The nanobody in this run covered a mostly helical surface on a DnaB-like helicase N-terminal domain from Nostoc, where nonpolar side chains lay alongside a few polar and charged ones. Every structure and effect on binding described here was predicted by a model, and none was measured.

Target sequence: MIVIPYTYTEEPNFKPDNNRLPPCNTEAEELVLGGIFLDPNAIYQVKDRLRPEHFYIGAHKDIYQACLSVCKKGLPTGGPSGLLHVTSWLSDHDLLARIGGRNKLATLVDRTVSAVNIDSLAGLIIINANRREVIRTANELEYLAYDTQTEWTDICVAFENKTLKRKSAHREENGS

Starting nanobody (VHH): EVQLVESGGGLVQAGGSLRLSCVASGITYPLVLMAWYRQPPGNERDWVATIFAGLPSYADSVKGRFTVSRDNAKNTLYLQMNSLEPEDTATYYCWDFFGDIWGQGTLVTVSS

The predicted pose of the binder on its target:
Amino acid sequence: MIVIPYTYTEEPNFKPDNNRLPPCNTEAEELVLGGIFLDPNAIYQVKDRLRPEHFYIGAHKDIYQACLSVCKKGLPTGGPSGLLHVTSWLSDHDLLARIGGRNKLATLVDRTVSAVNIDSLAGLIIINANRREVIRTANELEYLAYDTQTEWTDICVAFENKTLKRKSAHREENGS
Amino acid sequence: EVQLVESGGGLVQAGGSLRLSCVASGITYPLVLMAWYRQPPGNERDWVATIFAGLPSYADSVKGRFTVSRDNAKNTLYLQMNSLEPEDTATYYCWDFFGDIWGQGTLVTVSS
Repeated sequence: MIVIPYTYTEEPNFKPDNNRLPPCNTEAEELVLGGIFLDPNAIYQVKDRLRPEHFYIGAHKDIYQACLSVCKKGLPTGGPSGLLHVTSWLSDHDLLARIGGRNKLATLVDRTVSAVNIDSLAGLIIINANRREVIRTANELEYLAYDTQTEWTDICVAFENKTLKRKSAHREENGS
Repeated sequence: EVQLVESGGGLVQAGGSLRLSCVASGITYPLVLMAWYRQPPGNERDWVATIFAGLPSYADSVKGRFTVSRDNAKNTLYLQMNSLEPEDTATYYCWDFFGDIWGQGTLVTVSS
């Protein structure tokens, strides 16, 4: 049995700069999830391009994964029925307490006025996730440049590979 | 812990009206999904009406006759029941989805 911490606030794969806050839009994350809960059809606006890994807040990532999983079963993710399915999925996977319980889900619904235009909000989530990946790559290249045992030609190859892969990943996510 | 108390039940003639109230106290989270259920004598609880983020929905058997509403200032859920029929005789319960909390119920008897 793996003990999972109950506090779950940061994206697992991102190490922030000491002097700058990471790019994120937590309000957009809340509004997308709340919109999915308000309207049984809202998830179809975003499911083809928004992935759990794009979320900065770990609880939001898990909630969205639940929504995608319920959606894959052909079940609604919004309205009273959808909330039941998503809540049940989170409970069955031992995630409900970790994401903040039923209170977190109720709060997401309460803060959300409309499920209209959640595609636009998903764009903000994706762009900030892409910016965080650029920062991660830059940090890796900076570390490599300081490593005096790395040959200059290897540094040049790494620069080229990491920037080319960055461009391909950016095109795929923004093409959504 | 959220507590729900229903009131407003009683004896009424067929064709009459009643308004049920469900007062919520001990609220620690938004009550965004609440519902009315009823249990006819000797039967299981049946869904009556739901209010979700201000949007009502109704069972077919009560649509057009019953209206669910909520007064946020008073933390009270209402069920306005019009054109009552003997088949509406039941104990009516208020339910909060996120807390999975039920009230104690209020009896409605509709006589012929």

Residues are numbered sequentially along each chain, not by an antibody scheme. Each variant was built on the incumbent, the best design up to that point, and compared with it.

## Variant 1: V32I, L33F, F97Y

In CDR1, Val32 lay against the target's Ala106, Val109 and Asp110, while Leu33 touched only Pro80. Phe97 in CDR3 rested on the target's Leu83 and Leu84, with a backbone hydrogen bond to Arg102.

The variant ranked higher and became the incumbent. Ile32 kept the same partners, Phe33 extended to the target's Leu83 and Leu84, and Tyr97 added a hydrogen bond to Thr87. The binder's Asp100 formed a salt bridge with the target's Arg102, though Tyr29 and Phe98 gave up some contacts. Fuller coverage of the leucines plausibly helped, but no single substitution could be credited.

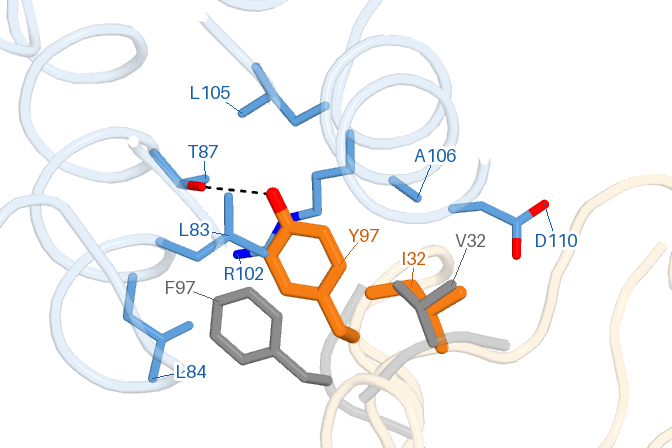
F97Y and V32I near the target's Leu83, Thr87, Ala106 and Asp110, with old side chains gray, new ones orange and target residues blue. These views use one predicted model apiece and draw its polar contacts as dashes; some don't hold up in repeat predictions, and the text doesn't count them.

## Variant 2: P30K

Pro30 in CDR1 sat against the target's Asp110. With lysine there, the design ranked higher, and the substitution was carried forward. Lys30 touched the same residue, while the binder's Phe98 lost contact with Arg102. A positive charge beside the target's carboxylate was a likely benefit, although removing proline could also have relaxed the loop.

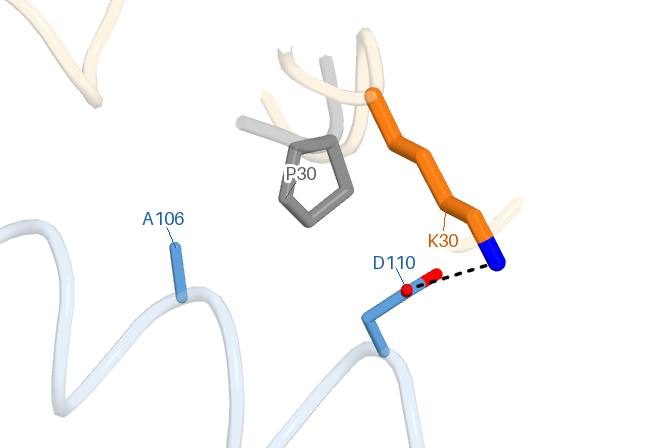
P30K beside the target's Ala106 and Asp110.

## Variant 3: F98Y

Phe98 in CDR3 now touched only the target's Asn103. Adding a hydroxyl left the ranking about level, so the incumbent stayed. Tyr98 reached the target's Arg102 as well as Asn103 but made no hydrogen bond, which suggested that the hydroxyl had little to offer here.

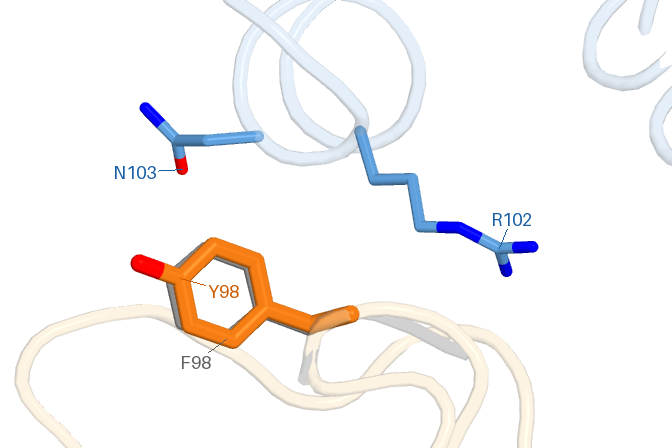
F98Y with the target's Arg102 and Asn103.

## Variant 4: T28D, A53I, Y97F

Thr28 in CDR1 had no consistent partner, and Ala53 in CDR2 grazed the target's Leu38 and Val109. Tyr97 contacted the target's Leu83, Leu84, Thr87, Arg102 and Ala106, hydrogen bonding to Thr87 and, through the backbone, to Arg102.

This combination ranked far lower, and the model could not place it reliably. A branched isoleucine might have crowded the space beside CDR2, but without a dependable structure the three substitutions could not be separated.

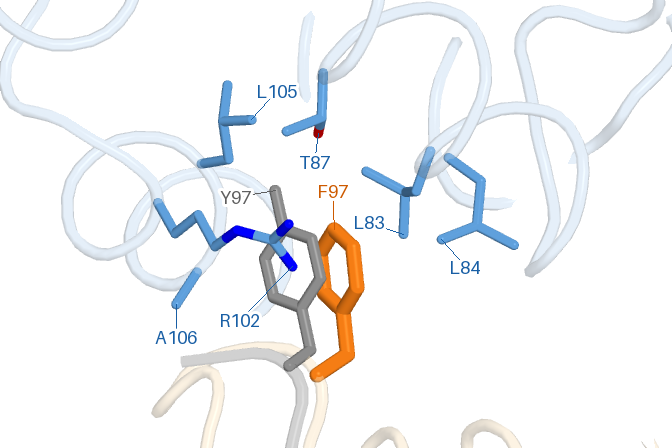
Y97F among the target's Leu83, Leu84, Thr87 and Arg102.

## Variant 5: K30Y, F52S, Y97H

Lys30 lay beside the target's Asp110, Phe52 in CDR2 covered Gly79, Pro80 and Leu83, and Tyr97 occupied its site by Leu84 and Thr87.

The result ranked far below the incumbent, with no trustworthy binding arrangement. Together the substitutions removed a positive charge and put smaller, more polar side chains against nonpolar surface. Any of these could have contributed.

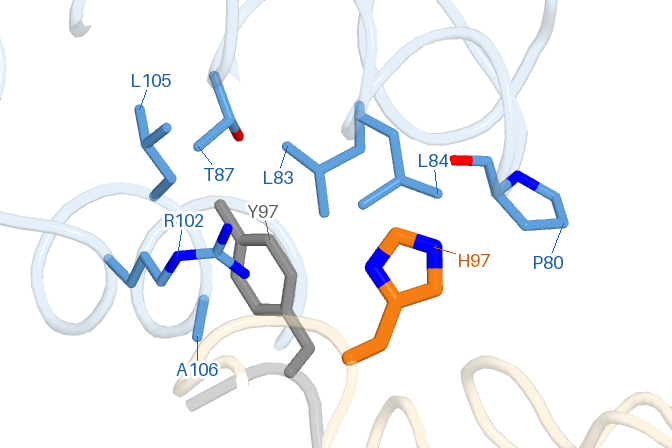
Y97H, with the variant laid onto the earlier design's pose, near the target's Leu83, Leu84, Thr87 and Arg102.

## Variant 6: F52I

This substitution changed only the binder's Phe52, the ring over the target's Gly79, Pro80 and Leu83. The design ranked far lower, and its position on the target became uncertain. Since isoleucine is also hydrophobic, shape probably mattered: a flat ring can lie closely over glycine and proline in a way that a shorter, branched side chain cannot.

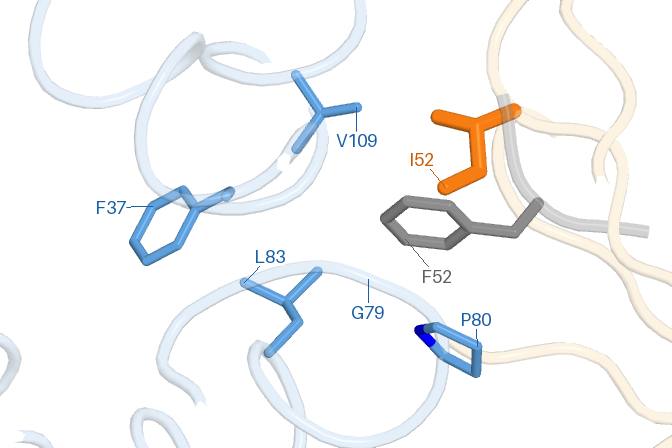
F52I near the target's Gly79, Pro80 and Leu83.

## Variant 7: F52Y, Y97F, F98V

Phe52 again started on the target's Gly79, Pro80 and Leu83. Tyr97 lay against Leu83 and Leu84 with its hydrogen bond to Thr87, and Phe98 touched Asn103.

Ranking far higher, this variant took over as the incumbent. Tyr52 kept the ring's contacts, added the target's Val109 and hydrogen bonded to the backbone of Phe37. Phe97 gave up the Thr87 hydrogen bond and the Ala106 contact, but reached Leu105 and kept the backbone bond to Arg102. Val98 still touched Asn103, and the binder's Thr50 met Pro80.

The new hydrogen bond and a less bulky CDR3 were both plausible contributors. Evidently the design could do without the hydroxyl at 97, so Y97F alone was an unlikely explanation for variant 4.

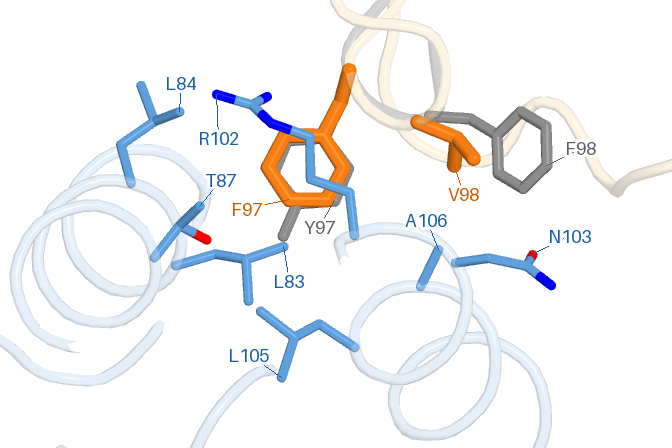
Y97F and F98V with the target's Leu83, Thr87, Arg102, Asn103 and Leu105.

## Variant 8: Y52W

The binder's Tyr52 covered the target's Gly79, Pro80, Leu83 and Val109 and bonded to the Phe37 backbone. Tryptophan in its place ranked far lower. Trp52 preserved all of that packing but lacked the hydrogen bond, and the binder's Phe97 slipped away from Leu105. This pointed to the value of a well-placed hydroxyl, though the larger ring might also have disturbed the fit.

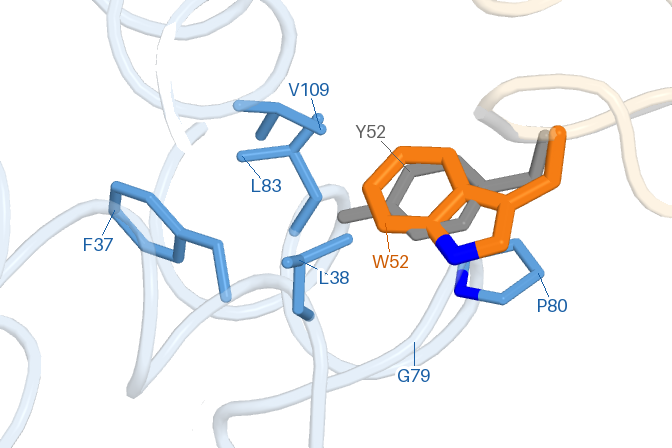
Y52W with the target's Phe37, Gly79, Pro80, Leu83 and Val109.

## Variant 9: Y29R, F33Y, F97L

Tyr29 in CDR1 only brushed the target's Asn103. Phe33 sat on Pro80, Leu83 and Leu84, and Phe97 spanned those leucines, Thr87, Arg102 and Leu105.

The trio ranked far lower and yielded no convincing complex. Both rings on the target's leucines had changed at once, one gaining a hydroxyl that could be costly to bury and the other becoming a smaller aliphatic group. Neither could be singled out, nor could Arg29 be cleared.

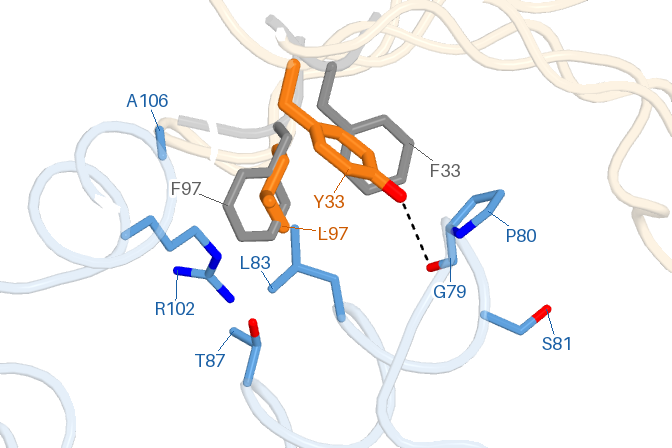
F97L and F33Y near the target's Pro80, Leu83, Thr87 and Arg102.

## Variant 10: V98Y

The binder's Val98 had just one partner, the target's Asn103. Putting a ring back at this position sent the design far lower in rank. Tyr98 also touched Asn103, so the contacts did not explain the drop. Because tyrosine and phenylalanine had been about equal in variant 3, the result suggested that a compact residue suited this spot better than either, and that F98V had contributed to variant 7.

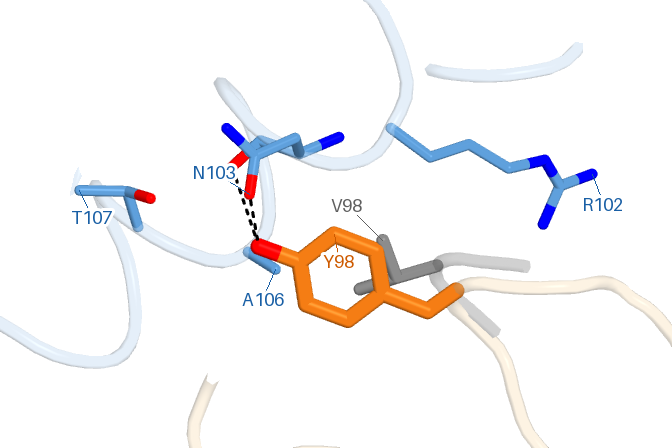
V98Y beside the target's Arg102, Asn103, Ala106 and Thr107.

## Variant 11: D100W

Asp100 in CDR3 lay against the target's Arg102 and formed a salt bridge with it. The tryptophan variant ranked about the same, and the incumbent was retained.

Trp100 rested on the target's Leu84 and Arg102. The binder's Val98 gained contact and a backbone hydrogen bond with Arg102, while Phe97 lost Leu105. The new interactions may have offset the missing salt bridge, or that bridge may have been worth little.

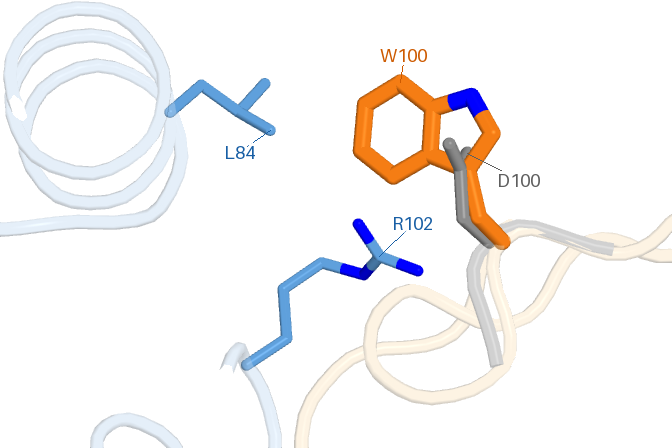
D100W with the target's Leu84 and Arg102.

## Variant 12: F33T

The binder's Phe33 bridged the target's Pro80, Leu83 and Leu84. Shrinking it to threonine produced a design that ranked far lower. Thr33 made only glancing contact with Leu83, and a new contact between the binder's Tyr52 and the target's Phe37 did not compensate. The small, polar side chain most likely left this hydrophobic patch poorly covered.

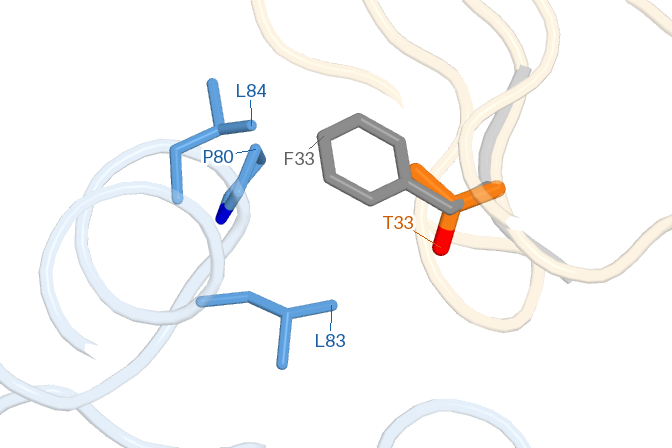
F33T near the target's Pro80, Leu83 and Leu84.

## Variant 13: Y29F, Y52W, V98T

Tyr29 skimmed the target's Asn103, Val98 rested against it, and Tyr52 held its hydrogen bond to the Phe37 backbone.

This variant ranked lower. Phe29 remained peripheral, Thr98 added the target's Ala106, and Trp52 again kept its packing without the hydrogen bond. The binder's Phe33, Thr50 and Phe97 lost touch with Leu83, Pro80 and Leu105, respectively. Y52W was the probable cause, given variant 8. The drop was smaller here, so one or both of the other substitutions may have softened it.

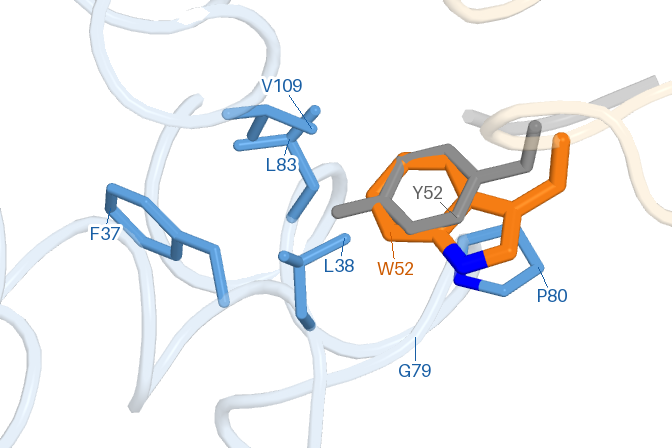
Y52W near the target's Phe37, Leu38, Pro80 and Val109.

## Variant 14: Y29F, I32D, Y52R

Tyr29 was marginal, Ile32 lay against the target's Ala106, Val109 and Asp110, and Tyr52 reached from Pro80 to the Phe37 backbone.

The design fell far lower in rank, with no reliable placement on the target. Asp32 would have brought a negative charge beside the target's Asp110, and Arg52 would have replaced a ring with a charged chain on nonpolar surface. Both were plausible liabilities, but neither was tested alone.

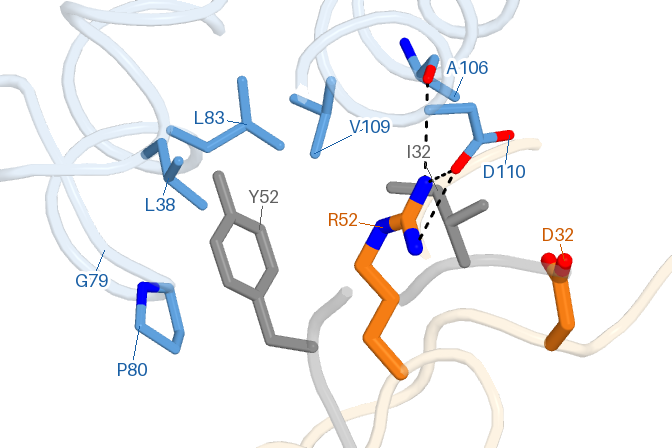
Y52R and I32D near the target's Pro80, Leu83, Val109 and Asp110.

## Variant 15: Y29M, W95I, D100N

Tyr29 made its faint contact with the target's Asn103, Trp95 at the base of CDR3 leaned on Leu84, and Asp100 paired with Arg102.

These substitutions ranked far lower, and none of the new residues held a consistent contact. The binder's Val98 gained Ala106, but Ile32 lost it, and Phe97 lost Leu83 and Thr87. Trp95 may have supported the neighboring loop as well as touching the target, although its role was never isolated.

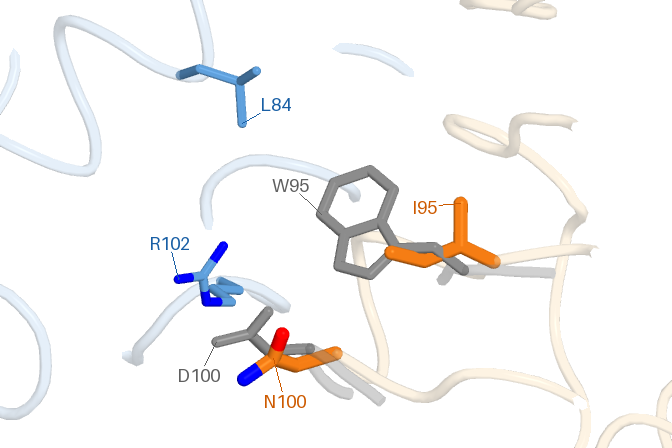
D100N and W95I with the target's Leu84 and Arg102.

## The final design and the target's preferences

Variant 7 was the best overall. It ranked far higher than the start, had a confidently predicted interface, and carried P30K, V32I, L33F, F52Y and F98V.

Final sequence: EVQLVESGGGLVQAGGSLRLSCVASGITYKLIFMAWYRQPPGNERDWVATIYAGLPSYADSVKGRFTVSRDNAKNTLYLQMNSLEPEDTATYYCWDFVGDIWGQGTLVTVSS

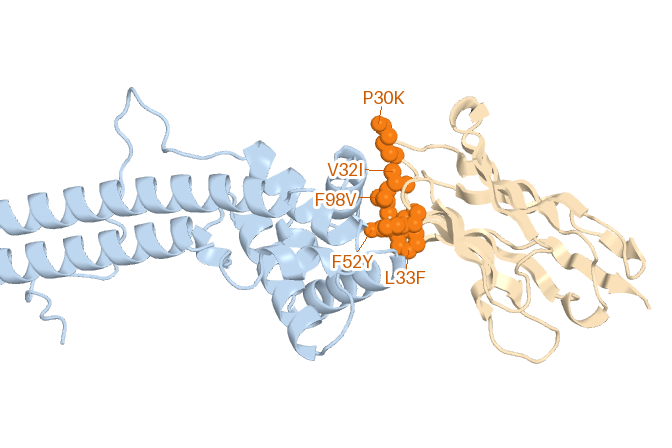
The final complex, with the target pale blue, the binder pale orange and side chains that differ from the start as orange spheres.

The predictions favored aromatic coverage of the target's Pro80, Leu83 and Leu84, supplied by the binder's Phe33, Tyr52 and Phe97, with Thr50 and Trp95 alongside. Position 52 did best with tyrosine, whose ring covered the surface and whose hydroxyl could reach the target's Phe37 backbone. At 97, both phenylalanine and tyrosine appeared in improved designs and kept the backbone bond to Arg102.

Around that core, the predictions favored a compact valine at 98 and lysine at 30, which formed a salt bridge with the target's Asp110 in the final model. Hydrophobic Ile32 sat against Ala106 and Val109, while position 100 accepted either aspartate or tryptophan beside Arg102.

The clearest things to avoid were isoleucine or tryptophan at 52, threonine at 33, and a bulky ring at 98 in the final design. Charged residues at 32 or 52 and the loss of Trp95 also looked unfavorable, but that evidence came only from combined substitutions.